# Substitutions in a minibinder against a Sporichthya ATP-binding protein

The target was an ATP-binding protein from Sporichthya, or possibly one domain of it.

Target sequence: MKPRRPAAPRSFVSPFDRPPEVAAEPEVYELGDRVSHDSYGIGTVYALENGAAVTVDFSSGDKRRFTLPCAKLCRL

Starting minibinder: QGPIETREDAIEFFREALEMMEKEGIDYVIGDASYEQLEEAIKGNPEAIYYLKMYDRTDDRDVHIAIARIILELLQ

Folding the sequences together gives this model.
Amino acid sequence: MKPRRPAAPRSFVSPFDRPPEVAAEPEVYELGDRVSHDSYGIGTVYALENGAAVTVDFSSGDKRRFTLPCAKLCRL
Amino acid sequence: QGPIETREDAIEFFREALEMMEKEGIDYVIGDASYEQLEEAIKGNPEAIYYLKMYDRTDDRDVHIAIARIILELLQ
């Protein structure tokens, strides 16, 4: 039931040259990377599970493990 | 662990999630692909689907723990 992409404006920014509709770009995370989550803010990659998951230590002090891909999470 | 394809895979997913959340204090966030896979794997159980959606709409680890236990009871 979860839509693949939140209700962000679709592709109107560049109608002539834009690529196909947005999918989450594959992110390659490394330990210590700074990352941003749409809801949880800024964090640092704390652990990696061979491209299947990433654990992030957020500035709030909360650690959260995300199974990948996750469109709301990206590297800074 | 590989993709989530069967009801048994979904059970294992939530068992791992519970262990991480309860023993390590790390919240367990369902990424986009995992959500779609879980939804398909448990689609024969509408009550489990309801709780999967509730899990995805909540950011609180304690609520995630409670929902994961409910889902496991429904699937086992």
């Amino acid at each position: 039931m979860k839509p693949r992409r939140p209700a962000a404006p679709r592709s109107f920014v560049s109608p002539f040259d834009r690529p196909p509709e947005v999918a989450a770009e594959p992110e390659v995370y490394e330990l210590g990377d700074r990352v941003s989550h749409d809801s949880y803010g800024i964090g640092t990659v704390y652990a990696l599970e061979n491209g299947a998951a990433v654990t992030v230590d957020f500035s709030s002090g909360d650690k959260r493990r995300f199974t990948l891909p996750c469109a709301k999470l990206c590297r800074l | 662990q590989g993709p989530i394809e069967t009801r048994e895979d979904a059970i294992e997913f939530f068992r791992e999630a519970l262990e991480m959340m309860e023993k390590e204090g790390i919240d367990y966030v369902i990424g986009d692909a995992s959500y779609e896979q879980l939804e398909e794997a448990i689609k024969g159980n509408p009550e489990a689907i309801y709780y999967l959606k509730m899990y995805d709409r909540t950011d609180d680890r304690d609520v995630h723990i409670a929902i994961a236990r409910i889902i496991l009871e429904l699937l086992q």

All structures and outcomes here were computed, and none was tested by experiment.

## G31F

G31F, in a binder loop, underperformed the starting design in silico by a wide margin. The glycine backbone had hydrogen-bonded to target T67, whereas the phenylalanine variant could not be placed on the target with confidence. Glycine allows close approach and unusual backbone angles, and either may have mattered here. The starting sequence remained the working design.

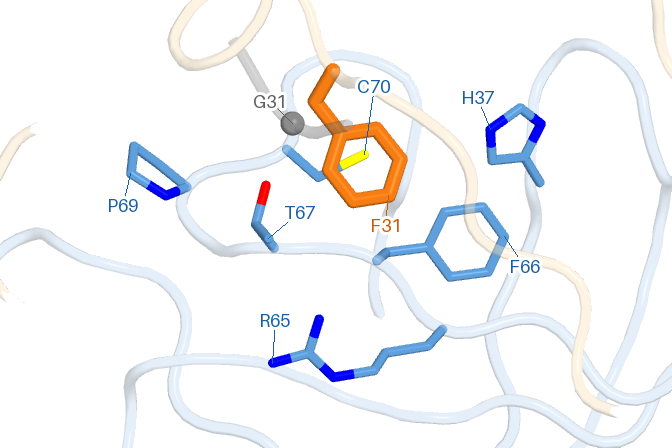
G31F near target R65, F66, T67 and P69, with the old side chain in gray, the new one in orange and target residues in blue. In every panel, a dashed line is a polar contact in that particular model; some don't hold up in repeat predictions, and the text doesn't count them.

## Y35V

Y35V, in the binder's second helix, was expected to reduce affinity. The tyrosine had rested against M1 and K2 at the target's N-terminus, and with valine the binding geometry became uncertain. A short, nonpolar side chain probably could not replace what tyrosine offered that loop, so Y35 stayed.

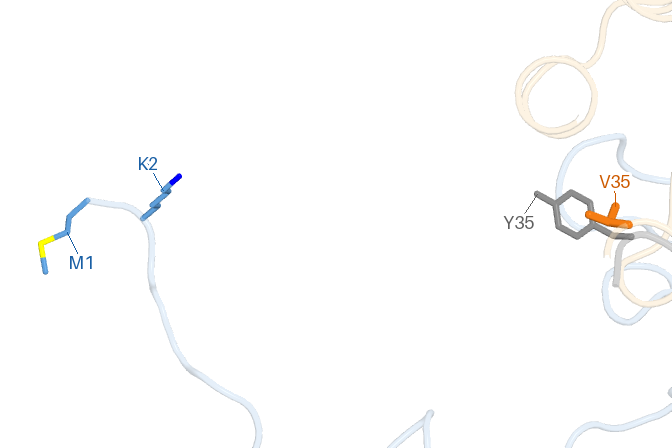
Y35V with target M1 and K2.

## E39D

Also in the second helix, E39D underperformed in silico and was dropped. The glutamate had only grazed target K2, and the aspartate made no lasting contact. The charge was preserved, so the cost may have come from shorter reach or from aspartate's poorer fit in helices.

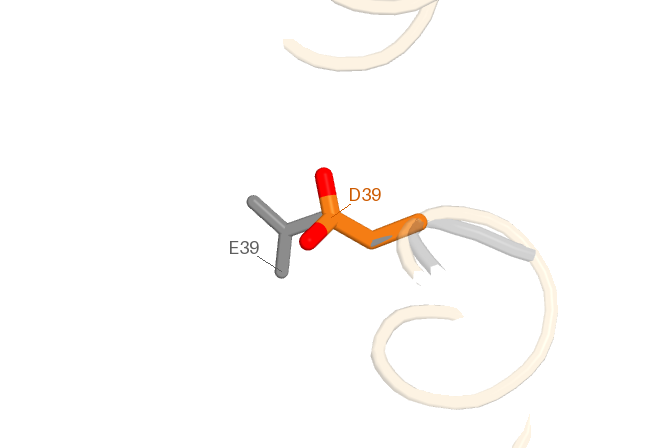
E39D, with the old binder overlaid on the new pose and no target residue near enough to draw.

## E36V

Affinity was predicted to fall with E36V. This glutamate in the second helix had no persistent target contact, yet its replacement left the complex without a reliable model. The contacts did not explain the result, although valine is generally less comfortable in a helix. E36 was retained.

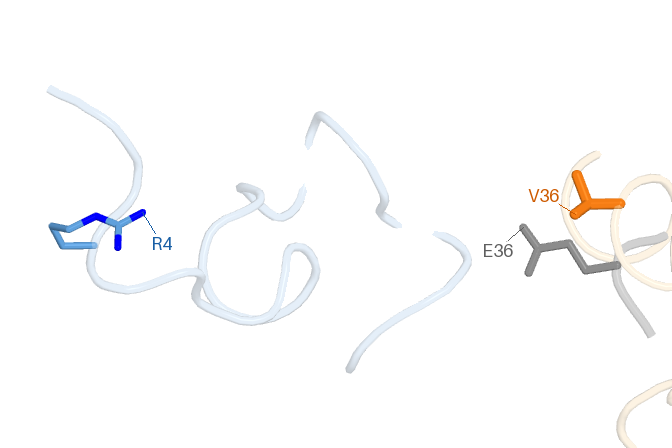
E36V with target R4.

## D32E

D32E was expected to reduce affinity sharply. Binder D32, at the start of the second helix, had formed a backbone hydrogen bond with target P69 while its side chain bonded to the backbone of target A71. Glutamate yielded no dependable pose despite carrying the same charge. Its extra methylene may have pushed the carboxylate beyond the spot where that bond could form, and the aspartate was kept.

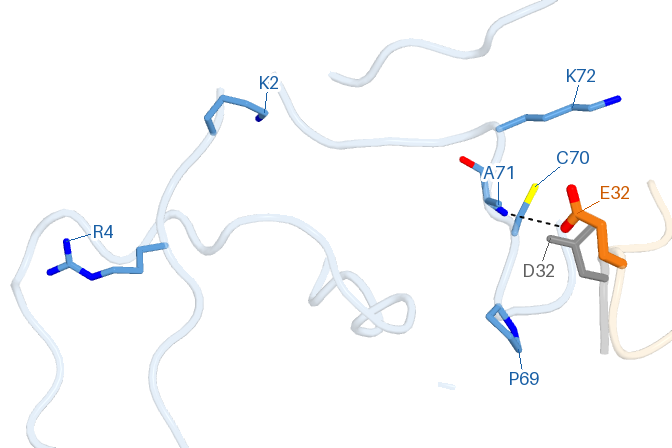
D32E near target P69, C70 and A71.

## I30L

The isomeric swap I30L underperformed the working design in silico. Both residues only brushed target T67 from this binder loop, but in the variant, binder M20 no longer lay against target R65. Moving the side-chain branch may have disturbed the binder's own packing, with effects elsewhere on the interface. Isoleucine stayed.

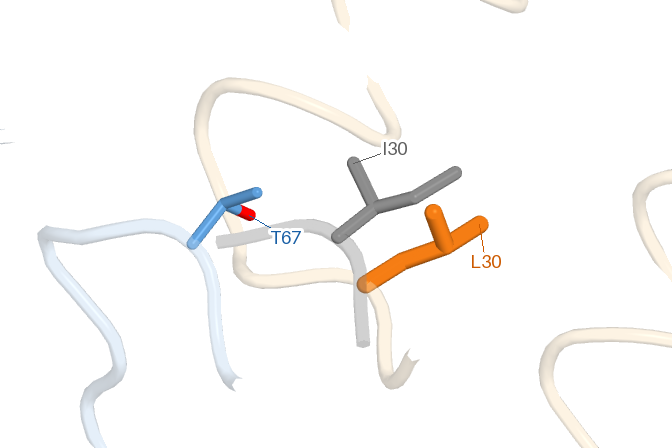
I30L with target T67.

## Y35I

Y35I was expected to lower affinity and was not adopted. Tyrosine's packing against target M1 and K2 gave way to an uncertain placement of the binder, as it had with valine. A somewhat larger aliphatic side chain therefore seemed no substitute for tyrosine.

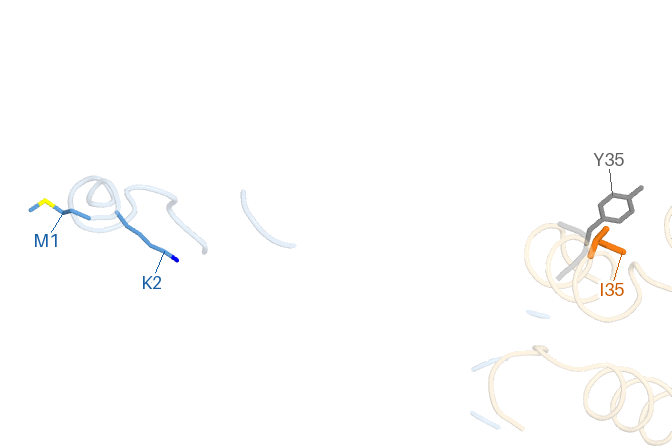
Y35I with target M1 and K2.

## G31N

G31N underperformed in silico, though less severely than G31F. No trustworthy model emerged to show whether the backbone bond to target T67 survived. Asparagine tolerates glycine-like backbone angles better than most residues, so the two results together suggested that this position had little room for a side chain. Glycine was retained.

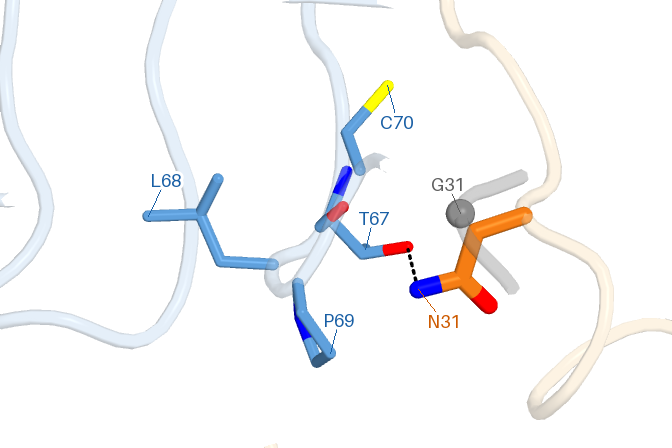
G31N near target T67, L68, P69 and C70.

## D56H

In the binder's third helix, D56H was predicted to reduce affinity. The aspartate had made marginal contact with target K2, and histidine held no stable contact. The target's N-terminal loop is rich in lysine and arginine, so removing a nearby negative charge plausibly weakened a general attraction. D56 remained in the working design.

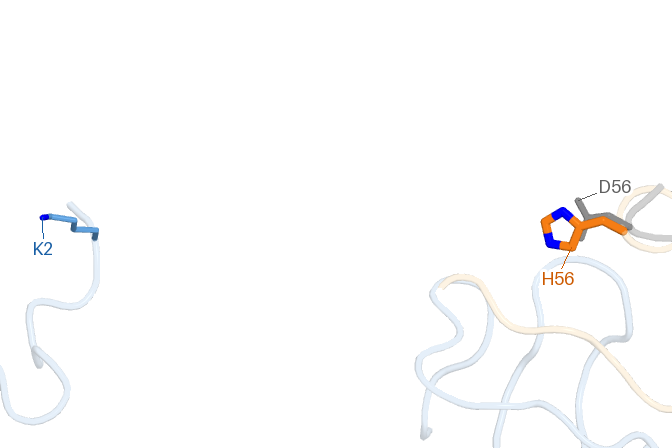
D56H with target K2.

## D32L

D32L underperformed badly in silico and was discarded. The arrangement in which aspartate bonded to target P69 and A71 was no longer predicted with confidence. Leucine resembles aspartate in shape, but its side chain cannot accept a hydrogen bond, which probably left the A71 backbone without its partner.

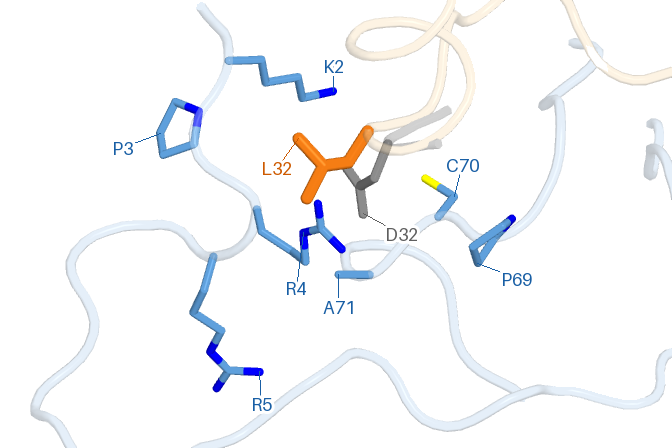
D32L overlaid on the earlier design's pose, near target K2, R4, R5, P69, C70 and A71.

## D32Y

A large loss of affinity was expected from D32Y. Again, no convincing pose replaced the one that aspartate had supported at target P69 and A71. Tyrosine can hydrogen-bond, but its hydroxyl sits at the far end of a bulky ring, presumably out of position for a bond so close to the binder's backbone. It was not kept.

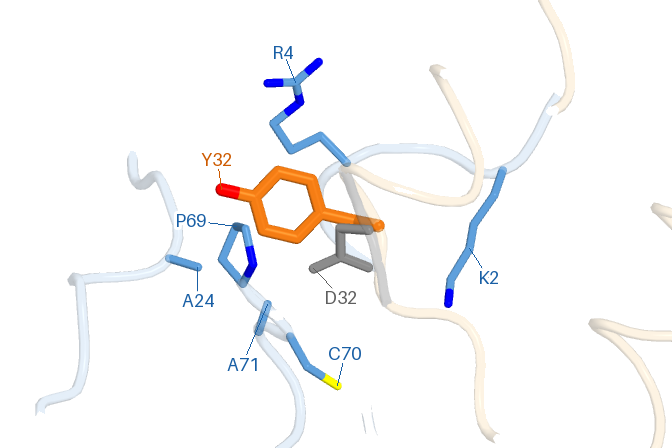
D32Y overlaid on the earlier design's pose, near target K2, R4, P69, C70 and A71.

## D32S

With D32S, the variant underperformed the working design by a long way in silico. Serine is small and polar, yet it too left the docking unresolved, so crowding alone could not account for the losses here. The four replacements together suggested that the site by target A71 needed both a carboxylate and aspartate's particular length. D32 stayed.

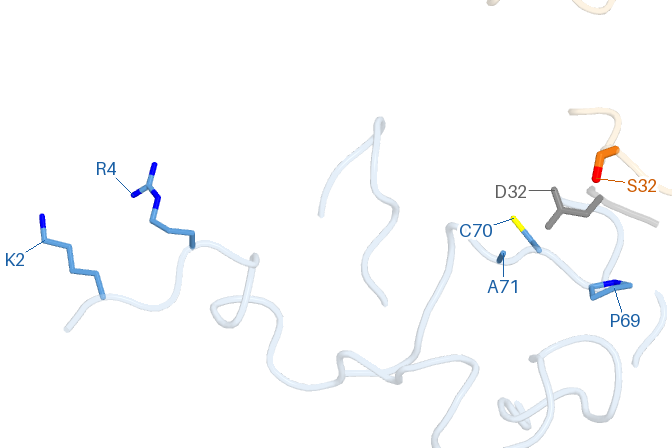
D32S near target P69, C70 and A71.

## Y35F

Y35F was expected to reduce affinity. Phenylalanine kept the aromatic ring but did not maintain tyrosine's contact with target M1 and K2, or settle on another partner. Valine, isoleucine and phenylalanine all lack the hydroxyl, which pointed to a role for that group, although no hydrogen bond from it to the target had been seen. The working design was still the starting sequence.

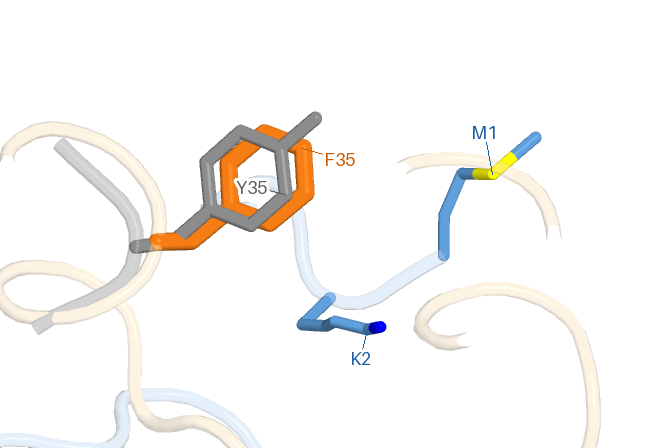
Y35F with target M1 and K2.

## V29E

V29E, in the binder's strand, outperformed the working design in silico by a wide margin. Valine had packed against target R64 and F66 while its backbone paired with target R65 and T67. Glutamate preserved all of this, added a salt bridge to R64, and both touched and hydrogen-bonded to target Y40. Binder D59 lost its own hydrogen bond to Y40 in the exchange.

The likely explanation was that this patch had both greasy and polar parts. Glutamate's methylenes could supply the packing, while its carboxylate engaged an arginine and a tyrosine in ways valine could not. V29E became the working design.

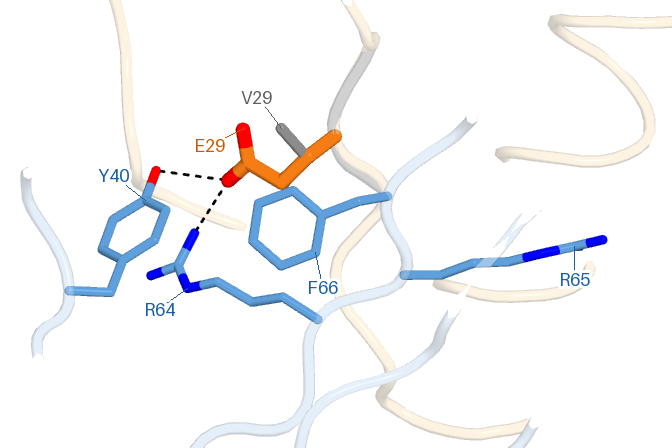
V29E with target Y40, R64, R65 and F66.

## F13V

Added to the V29E design, F13V underperformed in silico. The phenylalanine had reached from the binder's first helix to lie against target T67, and the smaller valine made no sustained contact. New interactions with target R5 appeared elsewhere: a backbone hydrogen bond from binder I30, a salt bridge from D32 and packing from Y35. They apparently did not make up for the missing ring, and F13 was retained.

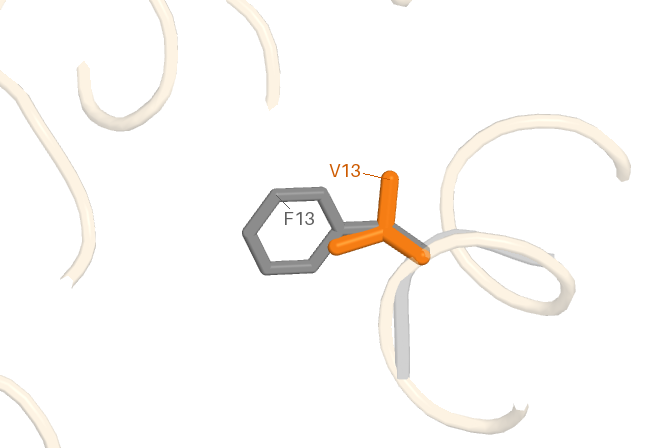
F13V, with the old binder overlaid on the new pose and no target residue within drawing range.

## T58A

T58A, also made on the V29E design, was expected to enhance affinity and was carried forward. Threonine, in the loop after the binder's third helix, had no consistent target contact, whereas the alanine's backbone hydrogen-bonded to target K2. Trimming the branched side chain may have let the target's N-terminus settle closer.

Binder I30, D32 and Y35 also gained contacts with target R5. Those same contacts had appeared with F13V, however, so on their own they did not guarantee a better prediction.

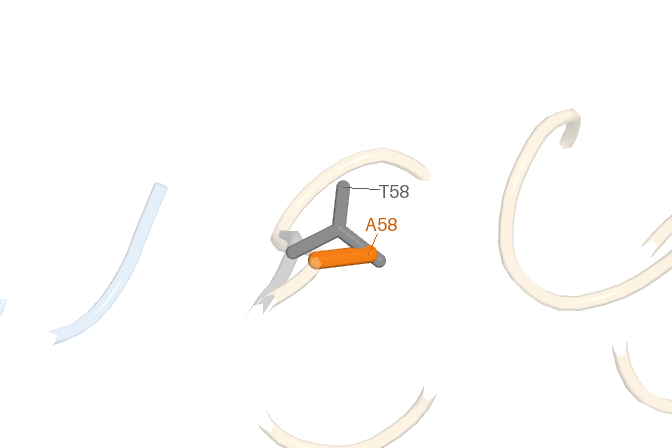
T58A, with the old binder overlaid on the new pose and no target residue close enough to show.

## The final design

The best design overall was V29E/T58A, which greatly outperformed the starting sequence in silico and had a confidently predicted interface.

Final minibinder: QGPIETREDAIEFFREALEMMEKEGIDYEIGDASYEQLEEAIKGNPEAIYYLKMYDRADDRDVHIAIARIILELLQ

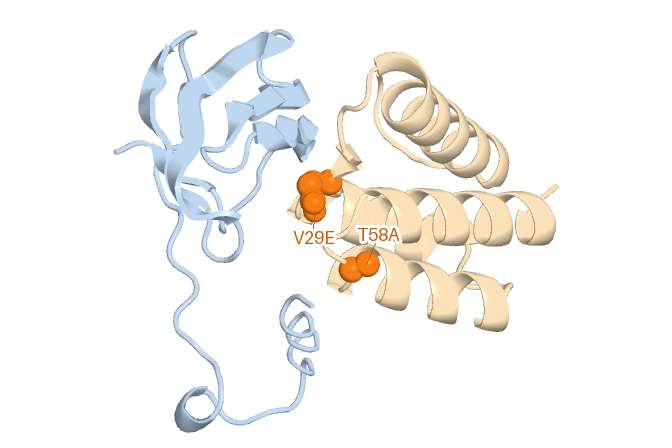
The final complex, with the target in pale blue, the binder in pale orange and the V29E/T58A side chains as orange spheres.

## What this target wants from a binder

The predictions favored a binder strand paired with the target strand from K63 to T67, through the backbones of binder D27 and E29. Glutamate was preferred to valine at position 29, where it packed on target F66, bonded to Y40 and formed salt bridges with R64 and, in the final model, K2. Binder D27 also paired its charge with R64. Around the strand, binder M20, I26 and Y28 covered target R65, while the large F13 ring and a hydrogen bond from S34 engaged target T67.

The turn into the second helix was the most sensitive region tested. It favored isoleucine at 30, glycine at 31 and especially aspartate at 32, whose short acidic side chain met the backbone of target A71 and, in the final design, the charge of R5.

At the target's basic N-terminal loop, the models favored tyrosine at binder 35 and aspartate at 56, both of which ended up against R5. They also preferred a small alanine at 58, whose backbone joined those of D56 and R57 in bonding to target K2.

The changes to avoid, according to these predictions, were adding a side chain at 31, replacing D32 even with glutamate, shrinking F13 and putting a purely nonpolar residue at 35. The helical glutamates E36 and E39 were also better left in place, despite having little or no direct contact with the target.